# Shaping a helical minibinder to a thioredoxin family protein

A tryptophan sits on a loop just ahead of the paired cysteines of the target, a thioredoxin family protein from Anaerofustis. A helical minibinder of 69 residues is modelled against the surface around it. All structures here are computed, so every effect on binding is a prediction and not a measurement.

Target sequence: MKEDLNIIILTTNWCPHCRKMERVLDNLGVKYKNYDIYKNSEITNKYPLLKLPTTYFLKGEEVVFLIKGTKEEKEVKSLIDKYFV

Starting binder: NQEEEEDEEMERLLDEMFDALEEARRRGNAREVAREERRVIARFMDRVSPRAARRMRALVYIILRQFLQ

Backbone model:
Amino acid sequence: MKEDLNIIILTTNWCPHCRKMERVLDNLGVKYKNYDIYKNSEITNKYPLLKLPTTYFLKGEEVVFLIKGTKEEKEVKSLIDKYFV
Amino acid sequence: NQEEEEDEEMERLLDEMFDALEEARRRGNAREVAREERRVIARFMDRVSPRAARRMRALVYIILRQFLQ
Repeated sequence: MKEDLNIIILTTNWCPHCRKMERVLDNLGVKYKNYDIYKNSEITNKYPLLKLPTTYFLKGEEVVFLIKGTKEEKEVKSLIDKYFV
Repeated sequence: NQEEEEDEEMERLLDEMFDALEEARRRGNAREVAREERRVIARFMDRVSPRAARRMRALVYIILRQFLQ
């Protein structure tokens, strides 16, 4: 959960759904790293952009699950609890 | 407000495009997929406003590059 959970979110600066998903993560109190794909396009070689946004939930560098687009706060919390017990 | 509505429509069209690209990747060999992806993107770009098209052009290059890996 704590040290094992790394979250990255792939975004653009003009994307409303990206801001909505960041708000969800903020409300959950989890730390995450925002990668604007125009500034960091190389990140998509390892973590492809599948929708706006795409949020990867990692153990180290291993993708455990991802979320395409937005999900409600309760659903995101449930997924984190399920996979990062 | 009109800009907010245009941004929401753009995001809806983007979701449709991403879904179509995913389906194209599932269906074919690499050369056929690349051709179909370009066709999907062209259809999408025809439907967006000129302002949206400018934003999308850079995004399209990133999308196409990531699938050439």

That tryptophan, target Trp14, meets binder Met10 and Leu14 from helix 1 and Arg55 and Leu59 from helix 3. Helix 1 also reaches target Pro16, His17 and the loop from Leu49 to Lys51, while helix 3 runs past target Tyr38 and Ser41 toward Pro48. Each round applies its swaps to the running best, initially the starting binder.

## Round 1: D7H+E16D+R55E

Per the model, binding after D7H+E16D+R55E moves sharply upward from the start. Binder Asp7 only grazes target Pro16, whereas His7 rests against target Trp14, plausibly because one ring suits another. Binder Glu55 keeps the arginine's contact with target Trp14 and its backbone hydrogen bond to Tyr38. Binder position 16 has no lasting contact either way. The credit cannot be divided, and all three swaps enter the running best.

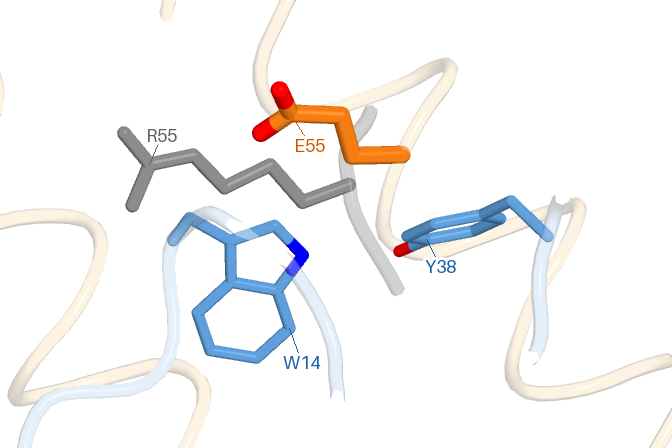
R55E beside target Trp14 and Tyr38, with the old side chain gray, the new one orange and target residues blue. Only one of the repeated predictions is pictured each time, with dashes for its possible hydrogen bonds; the description keeps to bonds found in a majority of the models.

## Round 2: E11W+F18E+I62F

When E11W+F18E+I62F is applied, contact with the target should weaken greatly, and no reliable complex emerges. The binder gives up Glu11's hydrogen bonds to target His17, puts a charge where Phe18 lies against target Leu49, Leu50 and Lys51, and adds bulk beside target Ser41. Any of these could be responsible, and none is kept.

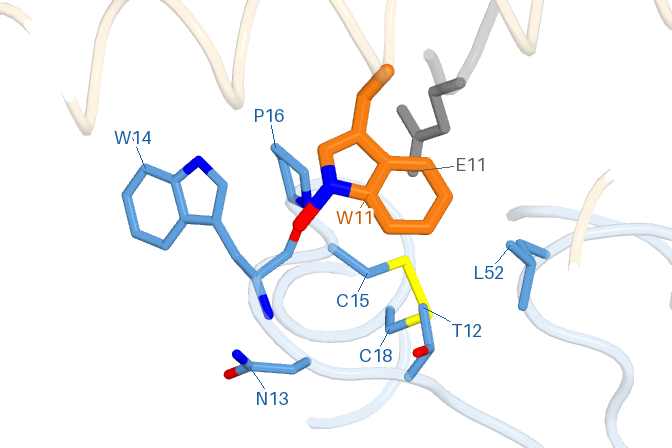
E11W among target Trp14, Cys15, Pro16, Cys18 and Leu52.

## Round 3: F18L+V60I

Scoring F18L+V60I suggests poorer binding to the target. Binder Leu18 still touches target Leu50 and Lys51 but misses Leu49, which the phenylalanine reaches. Binder position 60 stays out of the interface. Thinner coverage of the leucine-rich loop may contribute, though neither swap is tested alone. The running best stands.

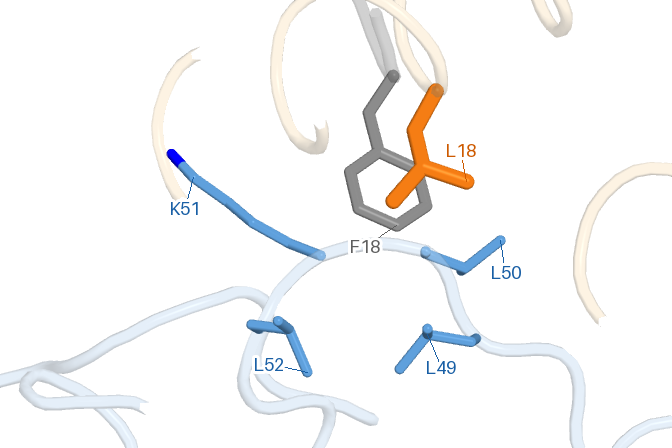
F18L against the target loop from Leu49 to Leu52.

## Round 4: D15N+F18L

Where D15N+F18L is made, predicted affinity slips. Binder Asn15 keeps the aspartate's contact with target Lys51 and adds a hydrogen bond to the Leu52 backbone, and binder Leu18 this time retains all of the phenylalanine's partners. However, binder Leu14 and Glu55 both lose touch with target Trp14, which may outweigh the new bond. The pair is dropped.

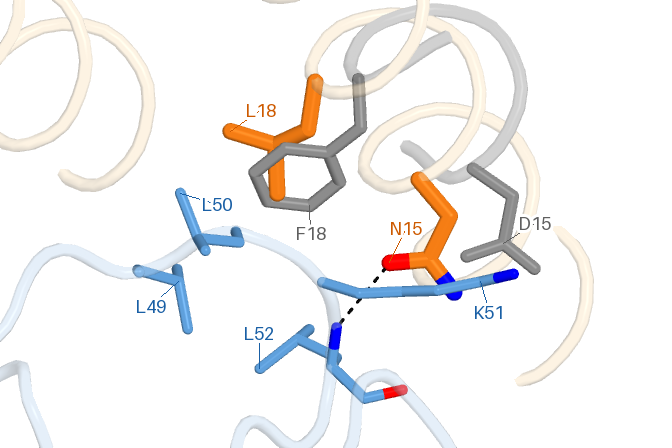
F18L and D15N beside target Leu49, Leu50, Lys51 and Leu52.

## Round 5: L14V+I62A

Modelled binding after L14V+I62A falls far below that of the running best. Binder position 14 trades target Trp14 for Leu52, and Ala62 makes no lasting contact where Ile62 meets target Ser41. Both swaps shorten a nonpolar side chain, probably leaving the interface underfilled on both helices. Neither is carried forward.

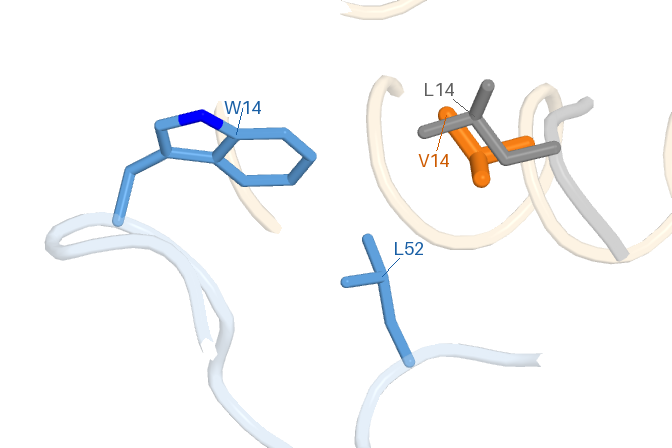
L14V with target Trp14 and Leu52.

## Round 6: H7I+L59R

With H7I+L59R applied, the hold on the target should weaken severely, and the model cannot place the binder with confidence. In the running best, binder Leu59 nestles among target Trp14, Ile37 and Tyr38, a largely nonpolar patch that seems ill suited to a long, charged arginine. Taking binder His7 away from target Trp14 may also cost something. Both swaps are discarded.

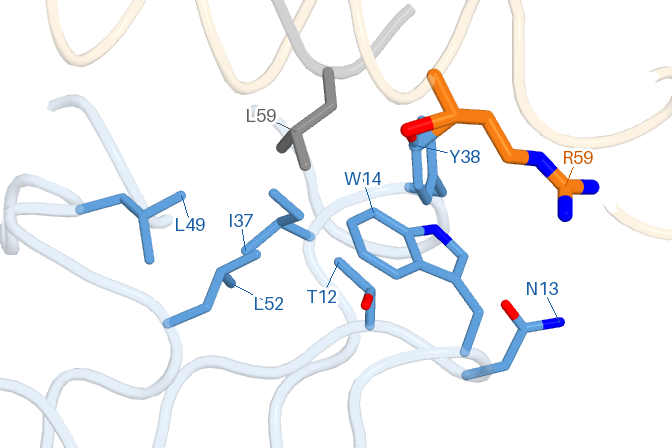
L59R among target Trp14, Ile37, Tyr38, Leu49 and Leu52.

## Round 7: D15N+F18L+E55R

Evaluating D15N+F18L+E55R suggests poorer binding, so the running best is unchanged. This is the round 4 variant with arginine restored at binder position 55. Arg55 touches target Trp14 and Asn15 again bonds to the target Leu52 backbone, but binder Leu14 still leaves the tryptophan for Leu52. The arginine evidently does not rescue the other two swaps.

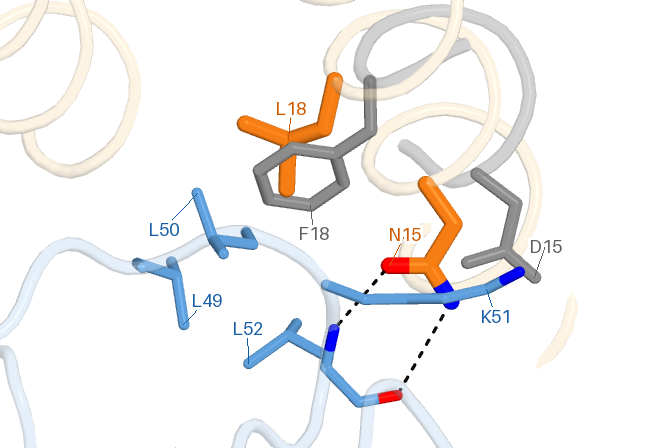
F18L and D15N facing target Leu49 through Leu52.

## Round 8: D15N+F18M

Where D15N+F18M is made, computed affinity declines. Flexible, nonpolar Met18 covers the same target residues as the binder's phenylalanine, and Asn15 gains its bond to the target Leu52 backbone. As in round 4, binder Leu14 and Glu55 come away from target Trp14, a possible shared cause. The swaps are set aside.

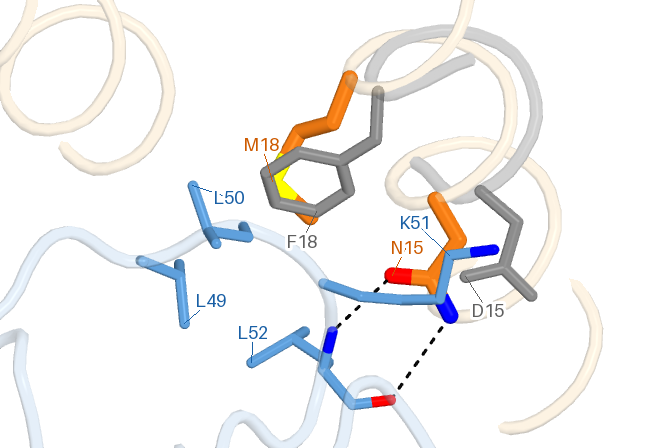
F18M and D15N next to target Leu49, Leu50, Lys51 and Leu52.

## Round 9: H7M+L59K

Per the model, binding after H7M+L59K moves steeply downward, leaving no dependable bound arrangement. Like round 6, this removes binder His7 from target Trp14 and brings a positive charge to the patch by target Ile37 and Tyr38. Burying that charge is a likely penalty, although position 7 changes both times. Neither swap is kept.

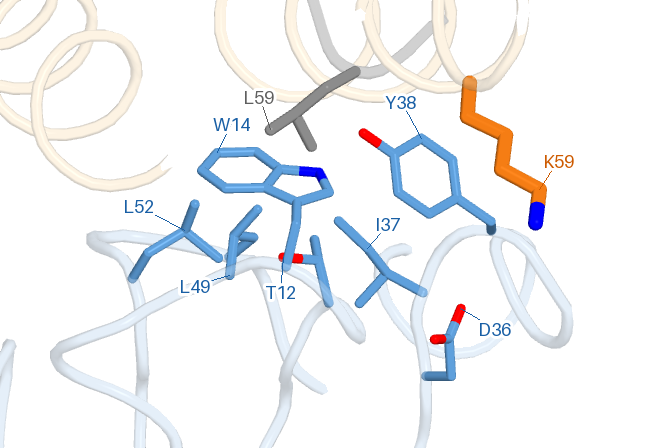
L59K, with the variant laid onto the earlier design's pose, near target Trp14, Ile37 and Tyr38.

## Round 10: E11R+F18Y

When E11R+F18Y is applied, binding should weaken drastically, and the binder's position becomes uncertain. Arginine reverses the charge of binder Glu11 and cannot accept hydrogen bonds from target His17 as a carboxylate can. Tyrosine adds a polar hydroxyl near target Leu49 and Leu50. Either could disturb helix 1, and the running best stays.

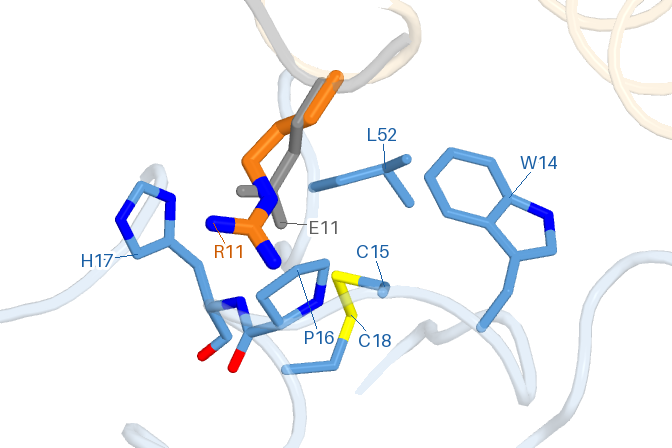
E11R, superimposed on the earlier design's pose, by target Trp14, Pro16 and His17.

## Round 11: I62K+I63M

Scoring I62K+I63M suggests much poorer binding, with no trustworthy complex to inspect. Beforehand, binder Ile62 touches target Ser41 and binder Ile63 touches target Leu49. Exchanging these branched, nonpolar side chains for flexible ones, one of them charged, presumably loosens the seating of helix 3. The pair is rejected.

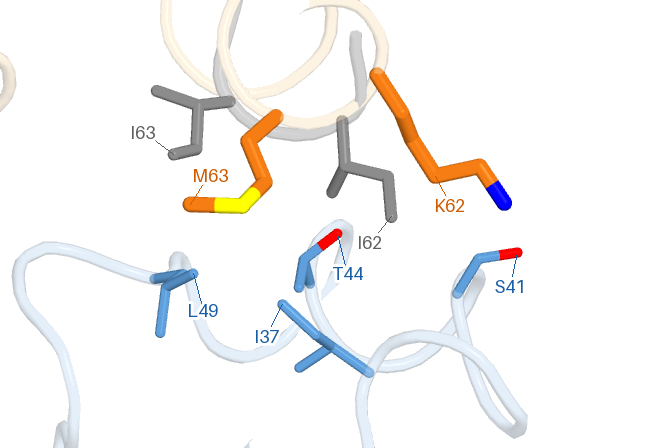
I62K and I63M with target Ile37, Ser41, Thr44 and Leu49.

## Round 12: F18W+I63T

Where F18W+I63T is made, expected affinity plunges. The larger Trp18 on the binder reaches target Leu52 but lets go of Leu50, while binder Thr63 only brushes the Leu49 that isoleucine leans on. Binder Glu55 also loses target Trp14. A bulkier ring and a smaller, polar side chain appear to fit this loop poorly together, and both are dropped.

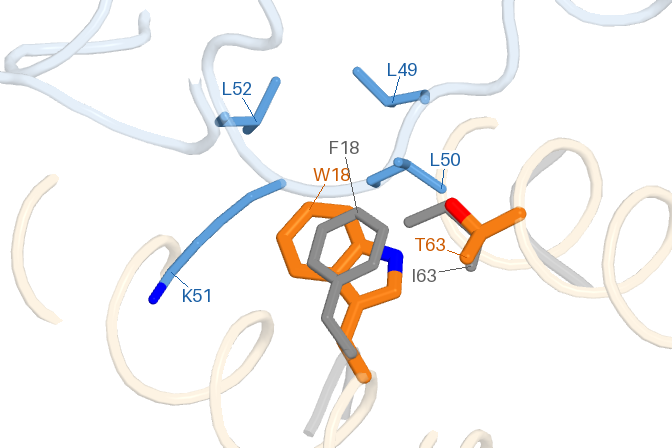
F18W and I63T around target Leu49 through Leu52.

## Round 13: E11L+M56L

Predicted binding after E11L+M56L moves neither clearly up nor down. Binder Leu11 forfeits the glutamate's hydrogen bonds to target His17, yet keeps touching Pro16 and His17 and adds Trp14 and Leu52. Nonpolar packing may therefore compensate for the lost bonds. Binder position 56 merely skims target Tyr38 in both forms. The running best is retained.

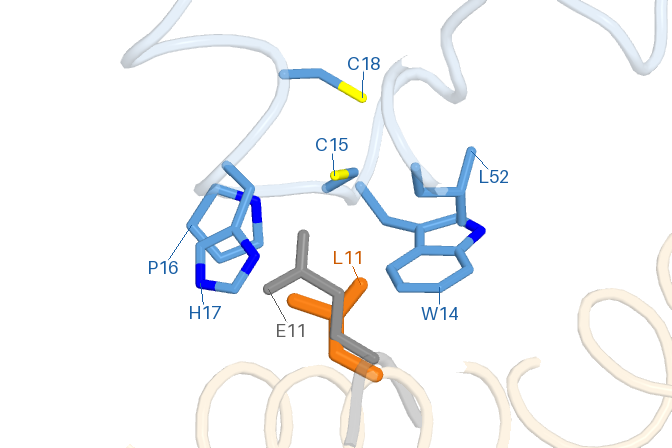
E11L among target Trp14, Pro16, His17 and Leu52.

## Round 14: E22K+Q66R

Once E22K+Q66R is applied, contact with the target should weaken greatly, and the model finds no convincing fit. Binder Glu22's salt bridge to target Lys68 gives way to a potential repulsion. Binder Gln66 lies against target Pro48 and Leu49 and bonds to the latter's backbone, a geometry that the longer arginine may not reproduce. Neither swap survives.

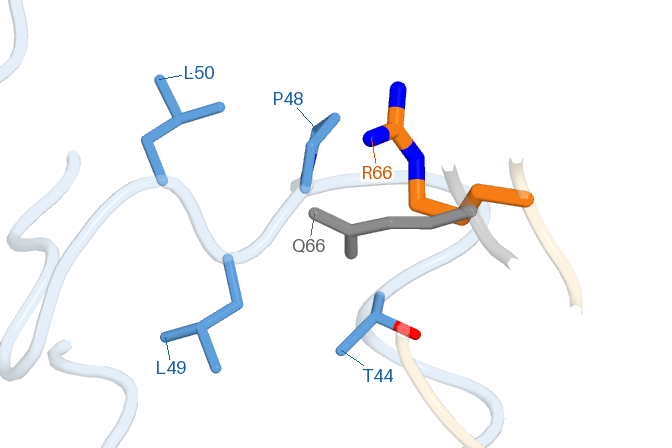
Q66R beside target Thr44, Pro48, Leu49 and Leu50.

## Round 15: F18L+L59A

Scoring F18L+L59A suggests better binding to the target. Binder Leu18 keeps target Leu49, Leu50 and Lys51, while Ala59 retains only target Tyr38, giving up Trp14 and Ile37. Meanwhile binder Glu11 and Leu14 gain contact with target Leu52, and binder Asp15 bonds to its backbone.

F18L accompanies predicted losses in rounds 3, 4 and 7, all with leucine at binder position 59. One reading is that the small alanine lets helix 1 settle closer to the target loop, though L59A is never tried alone. Both swaps join the running best.

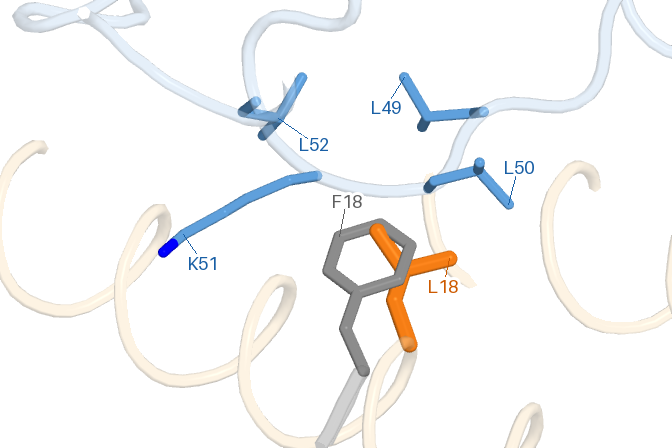
F18L alongside target Leu49, Leu50, Lys51 and Leu52.

## Round 16: E55V+Q66F

Where E55V+Q66F is made, modelled affinity drops steeply and the docking becomes unreliable. Phenylalanine lacks the amide with which binder Gln66 bonds to the target Leu49 backbone. Valine, shorter than glutamate and less at home in a helix, may also serve poorly beside target Trp14. The running best keeps Glu55 and Gln66.

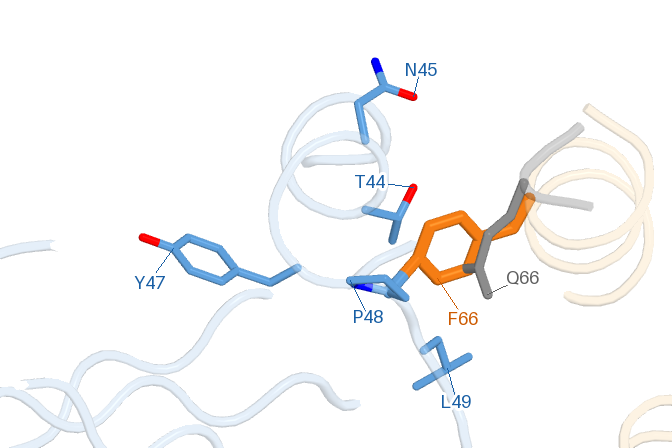
Q66F near target Thr44, Tyr47, Pro48 and Leu49.

## Round 17: E55P+I62V

Per the model, binding after E55P+I62V moves far downward, without a well-defined complex. Proline could distort helix 3 just where the binder backbone bonds to target Tyr38. Valine trims binder Ile62, which in the running best touches target Ile37, Tyr38 and Ser41. The two effects cannot be separated, and both swaps are left behind.

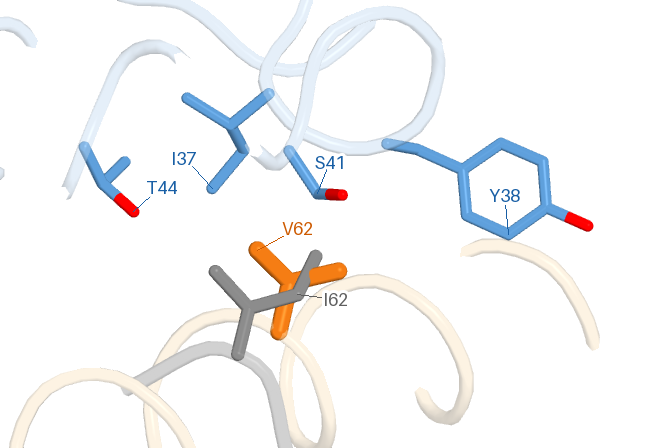
I62V with target Ile37, Tyr38, Ser41 and Thr44.

## Round 18: E11M+I63Y+Q66V

When E11M+I63Y+Q66V is applied, binding should weaken severely, and no credible placement remains. The swaps remove the binder's side-chain hydrogen bonds to target His17 and Leu49 and put a large ring beside that leucine. Since round 13 tolerates a nonpolar residue at binder position 11, suspicion falls more on the helix 3 swaps. None is adopted.

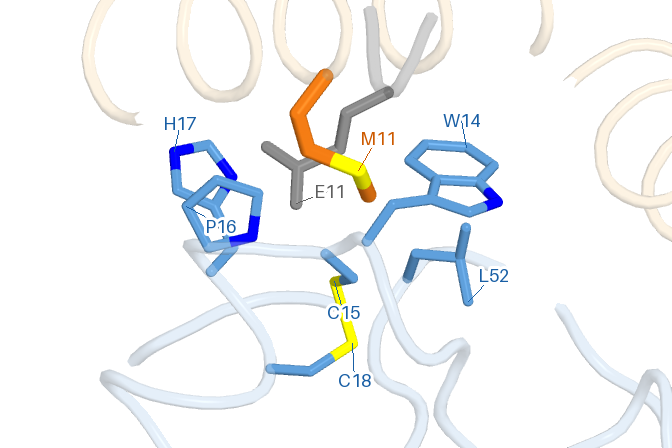
E11M among target Trp14, Cys15, Pro16, His17 and Leu52.

## Round 19: D15N+E36R

Evaluating D15N+E36R suggests better binding. Binder Asn15 keeps the aspartate's contact with target Lys51 and its bond to the Leu52 backbone, and now also rests against Leu52. Binder Asp19 gains a salt bridge to target Lys51, perhaps because a competing negative charge is gone, although binder Glu11 loses target Leu52 and Ile63 loses target Leu49.

Binder position 36, on helix 2, has no lasting target contact, so contacts cannot explain any share it has. Unlike in the earlier D15N variants, binder Leu14 stays on target Trp14. Both swaps are kept.

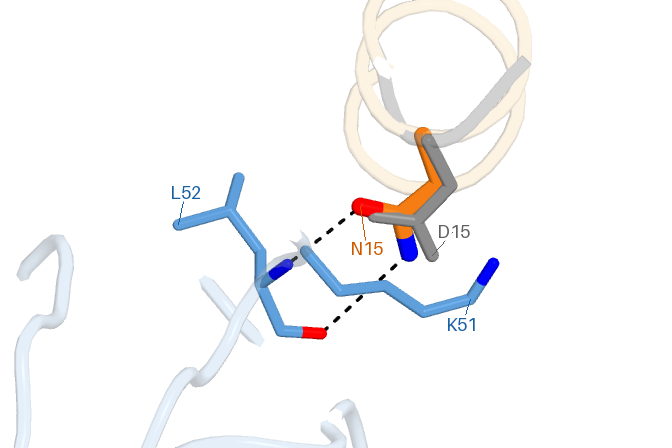
D15N beside target Lys51 and Leu52.

## The resulting design

The round 19 design is the overall best, with far better predicted binding than the start and a confidently modelled interface. It carries D7H+D15N+E16D+F18L+E36R+R55E+L59A.

Final binder: NQEEEEHEEMERLLNDMLDALEEARRRGNAREVARRERRVIARFMDRVSPRAAREMRAAVYIILRQFLQ

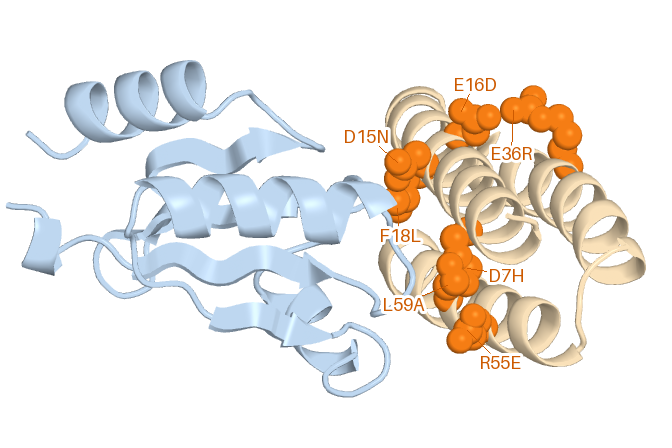
The whole final complex, with the target pale blue, the binder pale orange and side chains that differ from the start as orange spheres.

## What this target wants from a binder

On helix 1, the predictions favor covering target Trp14 while also engaging the loop from Leu49 to Leu52. Binder His7, Met10 and Leu14 supply ring and nonpolar surfaces for the tryptophan. Binder Glu11 hydrogen bonds to target His17, though leucine appears tolerable there. Along the loop, the binder does best with an amide at 15 for the target Leu52 backbone, a nonpolar side chain at 18 and an acid at 19 for target Lys51. Leu18 and Asn15 feature in predicted gains only when binder position 59 is alanine, so these positions are best chosen together.

On helix 3, the predictions favor a helix-friendly residue at 55, whose backbone bonds to target Tyr38, and small alanines at 58 and 59 against that ring. They also favor isoleucines at 62 and 63, and Gln66 for the target Leu49 backbone. Binder Arg65 bonds to target Ser41 but is never varied.

The changes to avoid, all inferred from combined swaps, are positive charge at binder positions 11, 22, 59, 62 or 66, bulky aromatics at 11, 62, 63 or 66, and shorter side chains at 14 or 62. The predictions likewise disfavor proline or valine at 55, and a charged or enlarged side chain at 18.